# Mutating a minibinder against glutathione transferase

Target, glutathione transferase: MRHDAVGTAPYDACMTDLPQPSEASVSSVEIEHRFEAPLAVVWRAWTDPERVSRWWGSDPDGVVTSAELDVRVGGRFEISFRDPSGDAHTSRGEYLRVEEPDVLDFTWSWESEPGAVSRVTVELVGDGDATVMRFVHGELVGVSSHDYAPGWRRTFGKLDAVLADQR

Starting minibinder: NRKKKISALIGEILYISVNYGILLDTLSRYLEEGEDKEKTIKAMDVAIKQMIKALKIIKEIMKEL

The predicted pose of the binder on its target:
């Protein structure tokens, strides 16, 4: 099963011809991204289910079918979406830190692979009418950061477009 | 600041709790559902490594309280 939404699904778990230790599996995706929107707006884009449904998933033609977010320490989220082929995906997690407006930290797993739990940290810093995000999806097992990075970048591109439509 | 350090401690403790649950669920599936032995050991090893890392972070934050 491929999980290409939000950049978490591996397209190729083995990227080299050289022998590689399995600890390549402890890599992380680290992205710094500037959103042309104020801090509070970006925070709501991450924490409001209605807004999350507009940008979640790396496929530009994908559809969010359910977004349930209980954004509090110990709360859980579950976001379901479908790619154009009809394949369905559900991402789930538990919020570890919720420090509005600048820190969101949560666990990550796919419904289809519940024991493969990773961790996402979102740190936001306001810069005038813009926001700089430091994004880390770490504790990745069995894949390199290169397997997740393209998907997350596509997903953040969708968020860029949603934010631009609101300007 | 001190509030952000306490929030970070709580976050790490919750992360340990999540991984603790994974250990229990993984063993239950092995024992009761005939899950593959190698898959079980790998999942447990991952969860244990994540818990150890979180405990180390907790100890580091405690030094700064």
């Amino acid at each position: 099963m491929r999980h290409d939404a939000v950049g978490t699904a591996p397209y190729d778990a083995c990227m080299t011809d050289l022998p590689q230790p399995s600890e390549a599996s402890v890599s992380s995706v680290e992205i710094e991204h500037r959103f042309e929107a104020p801090l509070a707006v970006v925070w709501r884009a991450w924490t409001d289910p209605e807004r999350v449904s507009r940008w979640w998933g790396s496929d530009p033609d994908g559809v969010v079918t359910s977004a349930e977010l209980d954004v509090r320490v110990g709360g859980r989220f579950e976001i379901s979406f479908r790619d154009p082929s009809g394949d369905a995906h559900t991402s789930r997690g538990e919020y570890l830190r919720v420090e509005e407006p600048d820190v969101l930290d949560f666990t990550w797993s796919w419904e289809s692979e519940p024991g493969a739990v990773s961790r996402v940290t979102v740190e936001l810093v306001g810069d005038g009418d813009a926001t700089v995000m430091r994004f880390v999806h770490g504790e990745l097992v069995g894949v390199s950061s290169h397997d997740y990075a393209p998907g997350w970048r596509r997903t953040f591109g969708k968020l860029d477009a949603v934010l631009a439509d609101q300007r | 600041n001190r509030k952000k350090k306490i929030s970070a401690l709580i976050g790490e403790i919750l992360y340990i709790s999540v991984n603790y649950g994974i250990l229990l669920d993984t063993l239950s599936r092995y024992l009761e559902e005939g899950e593959d032995k190698e898959k079980t050991i790998k999942a447990m090893d991952v969860a244990i490594k994540q818990m150890i890392k979180a405990l180390k972070i907790i100890k580091e934050i405690m030094k700064e309280l």

All structures and binding changes here come from a computer model's assessment of each interface, not from measurement.

## Variant 1: L14K

What happens when Leu14, on the binder's first helix, becomes lysine?

Prediction: L14K is predicted to weaken binding. Leu14 rests against the target's Leu96, and lysine keeps that contact while adding a salt bridge to the target's Glu94. The binder's Tyr15 also reaches target Glu139. These gains do not explain the decline, but they show that a new charge pair is no guarantee of improvement. The starting sequence remains the working design.

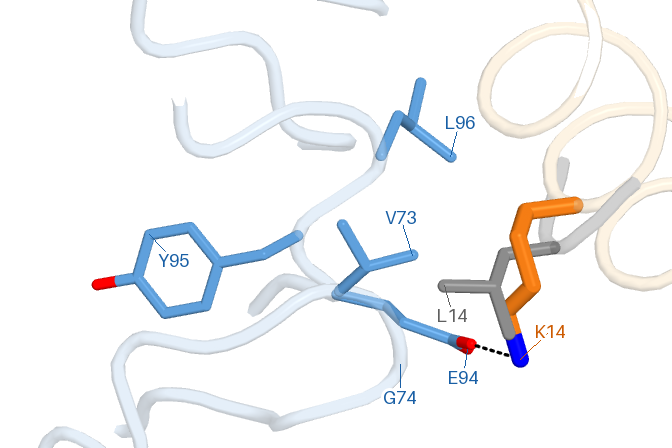
L14K beside target Val73, Gly74, Glu94 and Leu96, with the old side chain gray, the new one orange and target residues blue. Here and below, any dashes link polar atoms that lie close in one sampled model; only those that persist from model to model count as bonds in the text.

## Variant 2: I22L

How does leucine compare with Ile22, farther along the first helix?

Prediction: Binding is expected to stay about the same. Both side chains lie against the target's Val117, which apparently accepts either of these equally sized hydrophobic residues. The mutation is not kept.

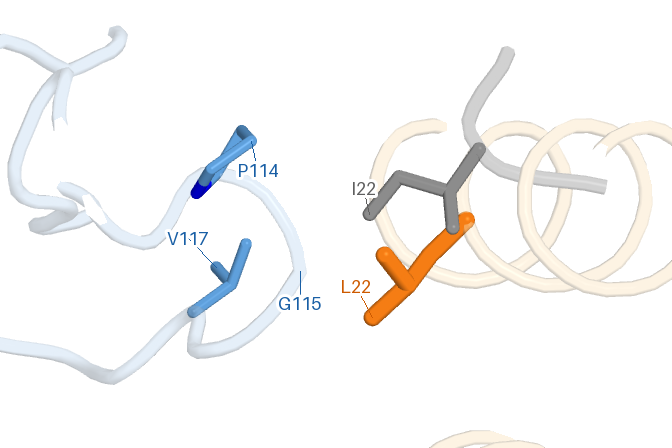
I22L near target Pro114, Gly115 and Val117.

## Variant 3: K4R, L14R and I22V

What follows from making these three first-helix mutations together?

Prediction: This variant is expected to be a stronger binder. Arg4 preserves lysine's salt bridges to the target's Glu99 and Asp102, and the smaller Val22 still meets target Val117. Position 14 changes partners, leaving the target's Leu96 to lie against Gly74 and form a salt bridge with Glu94. Arginine's long reach and broad charged group may suit that site better than lysine does, though no single mutation can take the credit. All three enter the working design.

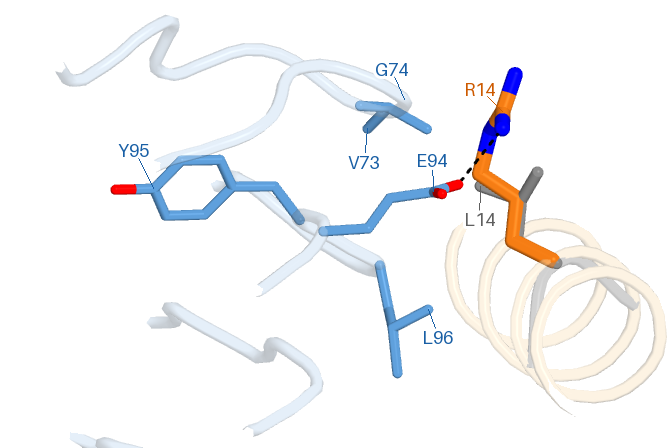
L14R beside target Val73, Gly74, Glu94 and Leu96.

## Variant 4: R14K and Q50M

What if Arg14 becomes lysine while Gln50, on the binder's second helix, becomes methionine?

Prediction: The pair is predicted to weaken binding greatly. Lys14 retains the contacts with target Gly74 and Glu94 and adds Val73, while binder Ser7 gains a hydrogen bond to target Glu99. Met50 still touches the target's Glu139, but its side chain cannot reproduce glutamine's hydrogen bond to the backbone of target Val117. That loss, the lysine or both may be responsible. Neither mutation is kept.

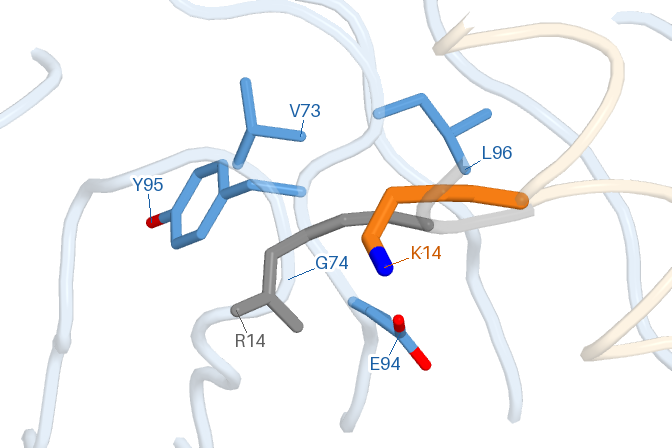
R14K beside target Val73, Gly74 and Glu94.

## Variant 5: A8R

How does the design respond to arginine in place of Ala8 on the first helix?

Prediction: A8R is predicted to leave binding essentially unchanged. Alanine only grazes the target's Arg97. Arginine makes fuller contact but brings two positive charges together, and binder Ser7 gains a hydrogen bond to target Glu99. Added contact and repulsion may roughly cancel. The working design keeps Ala8.

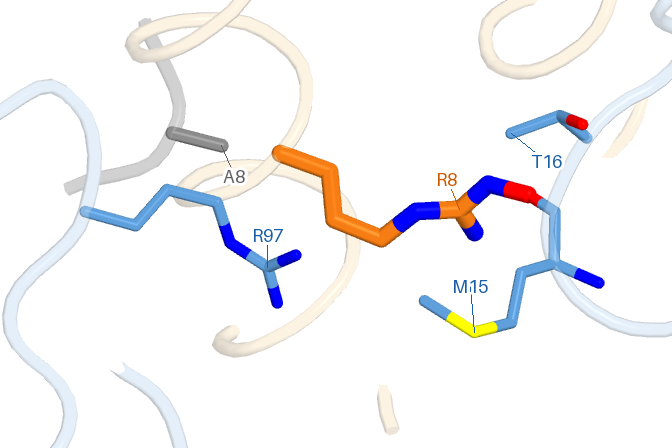
A8R near target Met15, Thr16 and Arg97.

## Variant 6: V18P

What is the effect of proline at the binder's Val18?

Prediction: A much weaker binder is expected. Val18 sits against the target's Glu94 and Thr107, whereas the proline variant cannot be placed reliably on the target. Proline lacks the backbone hydrogen that a helix uses for hydrogen bonding, so it probably distorts the first helix. Val18 stays.

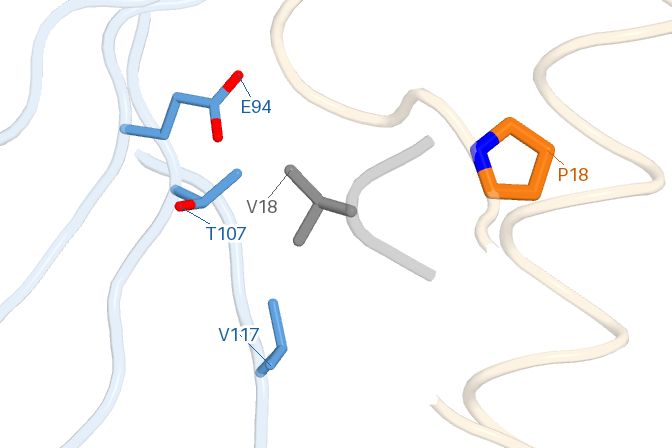
V18P, laid onto the earlier design's pose, near target Glu94, Thr107 and Val117.

## Variant 7: S7D, R14W and Y15Q

How does the first helix fare with aspartate at 7, tryptophan at 14 and glutamine at 15?

Prediction: These mutations are predicted to weaken binding sharply. In the working design, Ser7 brushes target Arg97 and Glu99, Arg14 pairs with target Glu94, and Tyr15 spreads across target Leu96, Thr107, Arg119 and Glu139. The variant has no dependable bound arrangement, so its contacts are unknown. Plausible causes include an acid near Glu99, the missing positive charge at 14 and the loss of tyrosine's broad ring. All three mutations are dropped.

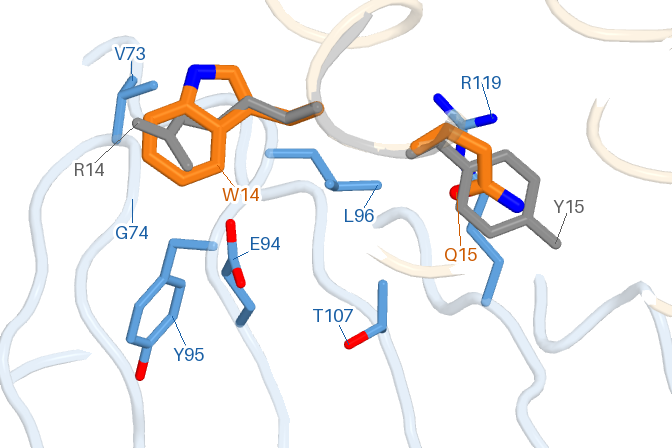
R14W and Y15Q, laid onto the earlier design's pose, near target Gly74, Glu94, Leu96, Thr107 and Arg119.

## Variant 8: G11Y

What happens when tyrosine replaces Gly11 on the first helix?

Prediction: G11Y is expected to give a far weaker binder. Gly11 lies just within reach of the target's Leu96 and Arg97, and with tyrosine the binder's placement becomes uncertain. Having no side chain, glycine may let the helix approach the target's strand too closely for a ring to fit. The working design retains Gly11.

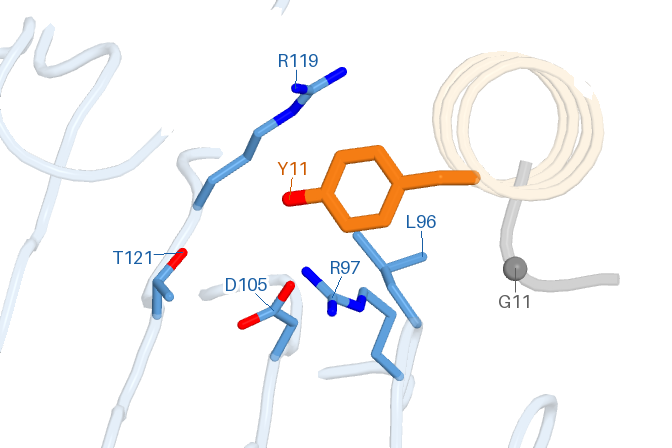
G11Y near target Leu96, Arg97, Asp105, Arg119 and Thr121.

## Variant 9: K53A

What does shortening Lys53 on the second helix to alanine do?

Prediction: Little change in binding is predicted. The salt bridge to the target's Glu139 disappears, and alanine finds no lasting partner, but binder Tyr15 gains a hydrogen bond to that same glutamate. The new bond may compensate, or the bridge may contribute little. K53A is not carried forward.

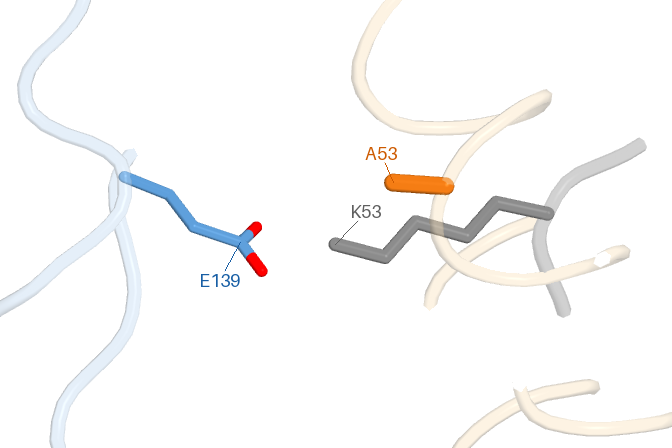
K53A near target Glu139.

## Variant 10: S7Y and V22H

How do tyrosine at 7 and histidine at 22, far apart on the first helix, affect the design?

Prediction: Together they are predicted to weaken binding. Tyr7 leans on the target's Glu99, which serine only skims, and His22 keeps valine's contact with target Val117. Binder Tyr15 adds a hydrogen bond to target Glu139. Polar histidine may be a poorer neighbor for hydrophobic Val117, but the contacts do not settle the cause. The working design is unchanged.

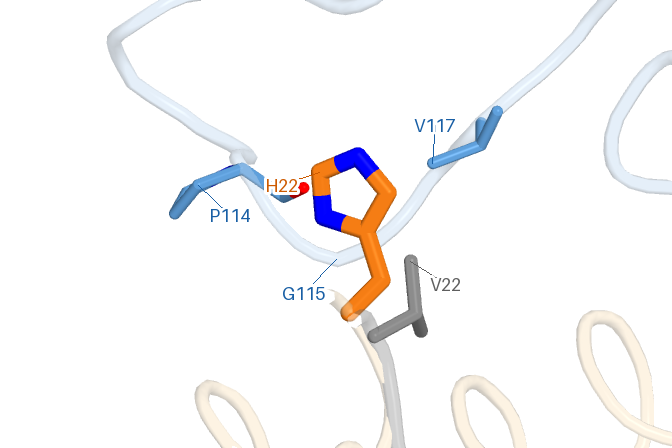
V22H near target Pro114, Gly115 and Val117.

## Variant 11: V22M

What if the binder's Val22 alone changes, to methionine?

Prediction: The result is expected to be a weaker binder. Met22 touches the target's Gly115 as well as Val117, and binder Ser7 gains a hydrogen bond to target Glu99, so lost contact is not the explanation. Since isoleucine and leucine fare alike here, the site may prefer branched hydrophobic side chains to a long, flexible one. Val22 stays.

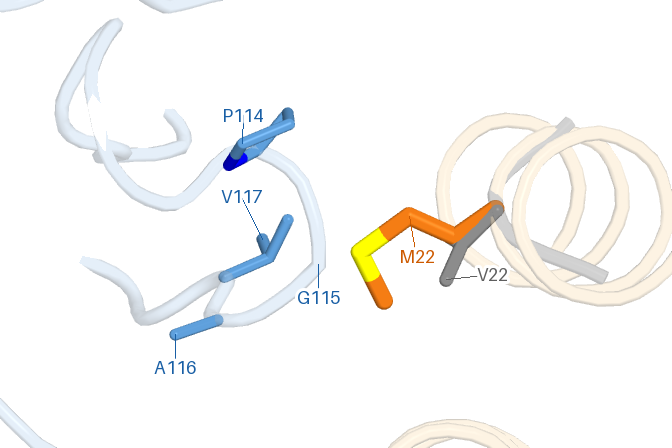
V22M near target Pro114, Gly115, Ala116 and Val117.

## Variant 12: D36S and Q50K

What comes of serine at 36 in the binder's loop, combined with lysine at 50 on its second helix?

Prediction: This combination is predicted to strengthen binding. Like glutamine, Lys50 contacts the target's Glu139 and hydrogen-bonds to the backbone of Val117, and it also bonds to the backbone of Glu139. Binder Tyr15 gains a hydrogen bond to Glu139 too. Lysine's amino group can donate to several carbonyl oxygens, which may explain the gain. Position 36 has no stable target contact before or after, although an indirect contribution is possible. Both mutations join the working design.

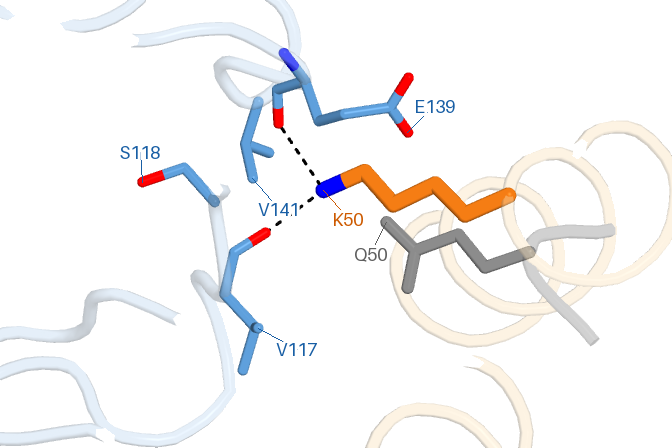
Q50K beside target Val117, Ser118, Glu139 and Val141.

## Variant 13: G11A, E12N and R14H

How does this cluster of first-helix mutations compare with the working design?

Prediction: It is expected to be a much weaker binder. Ala11 presses on the target's Leu96 and Arg97, which glycine hardly reaches. Asn12 replaces a salt bridge to target Arg119 with a hydrogen bond. His14 does the same at target Glu94, while touching Gly74 and Leu96. On the binder, Ser7 gains its hydrogen bond to target Glu99 and Tyr15 loses its bond to target Glu139. Lost charge pairing and crowding at 11 could each contribute. None of the mutations is kept.

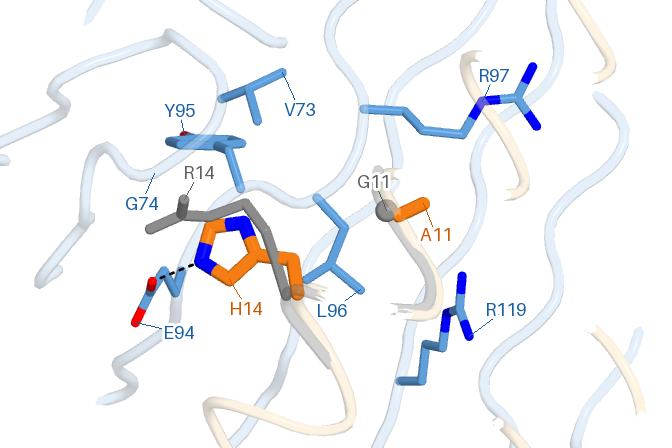
R14H and G11A near target Gly74, Glu94, Leu96, Arg97 and Arg119.

## Variant 14: E12Y

What is the effect of changing only the binder's Glu12, to tyrosine?

Prediction: E12Y is predicted to weaken binding. The ring rests on the target's Arg119 but cannot form glutamate's salt bridge. Binder Tyr15 loses its hydrogen bond to target Glu139, and binder Arg4 nears the like-charged target Arg97. New contacts from Ser7 to target Glu99 and from Val22 to target Gly115 apparently fall short of compensating, suggesting that a negative charge matters at 12. Glu12 is retained.

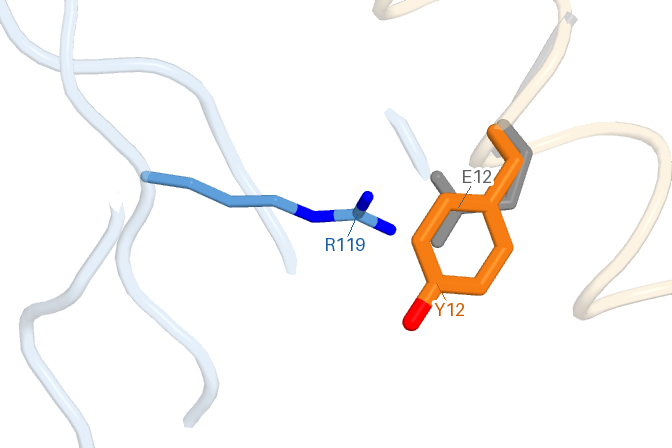
E12Y beside target Arg119.

## Variant 15: G11I, R14E and K50N

What happens with isoleucine at 11, glutamate at 14 and asparagine at 50, across both binder helices?

Prediction: Binding is predicted to weaken severely. No trustworthy bound structure emerges, so only the old contacts offer clues. Isoleucine may crowd the target's Leu96 and Arg97, glutamate may repel Arg14's former partner Glu94, and asparagine may be too short for Lys50's bonds to the target backbone. The working design stays as it is.

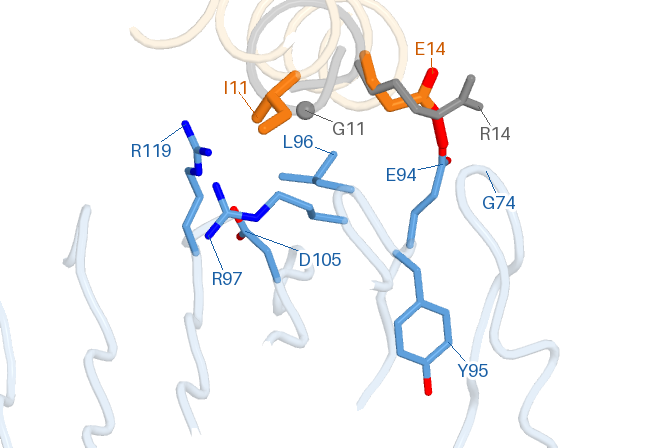
R14E and G11I near target Gly74, Glu94, Leu96, Arg97 and Arg119.

## Variant 16: A8E

How does the design respond to glutamate in place of the binder's Ala8?

Prediction: A stronger binder is expected. Glu8 forms a salt bridge with the target's Arg97, which alanine scarcely touches. Binder Ser7 gains a hydrogen bond to target Glu99 and Val22 reaches target Gly115, although binder Arg4 comes close to the positive Arg97. Because arginine at 8 makes little difference, complementary charge is the likely source of the gain. A8E enters the working design.

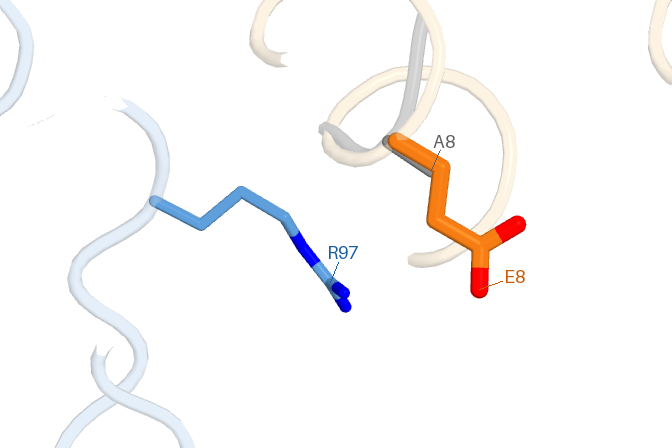
A8E beside target Arg97.

## The final design

The best design overall carries K4R, A8E, L14R, I22V, D36S and Q50K, and is predicted to bind far more strongly than the starting sequence.

Final sequence: NRKRKISELIGEIRYISVNYGVLLDTLSRYLEEGESKEKTIKAMDVAIKKMIKALKIIKEIMKEL

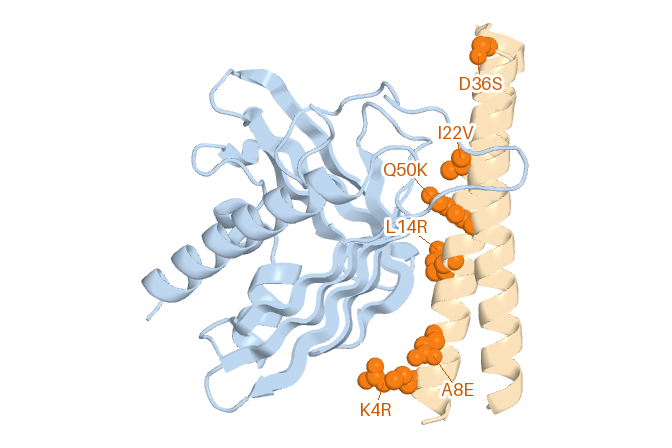
The whole final complex, with the target pale blue, the binder pale orange and side chains that differ from the start as orange spheres.

## What this target wants from a binder

The predictions favor a first helix whose charges complement the target's strands: glutamates at 8 and 12 for target Arg97 and Arg119, and arginines at 4 and 14 for target Glu99 and Glu94. Single mutations support the glutamates, while the arginines are favored only as part of a combination.

In the modelled interface, the binder's Tyr15 and Val18 supply aromatic and hydrophobic contact around target Leu96 and Thr107, and a branched hydrophobic residue at 22 suits target Val117. On the second helix, Val46 meets target Val141, and position 50 appears to need a long hydrogen-bond donor such as lysine for the backbone of target Val117 and Glu139. The binder's Lys53 seems dispensable.

The predictions argue against bulk at 11, proline at 18, lysine at 14, methionine at 22 and giving up the negative charge at 12. They favor matching charge and shape at each position over simply adding contacts.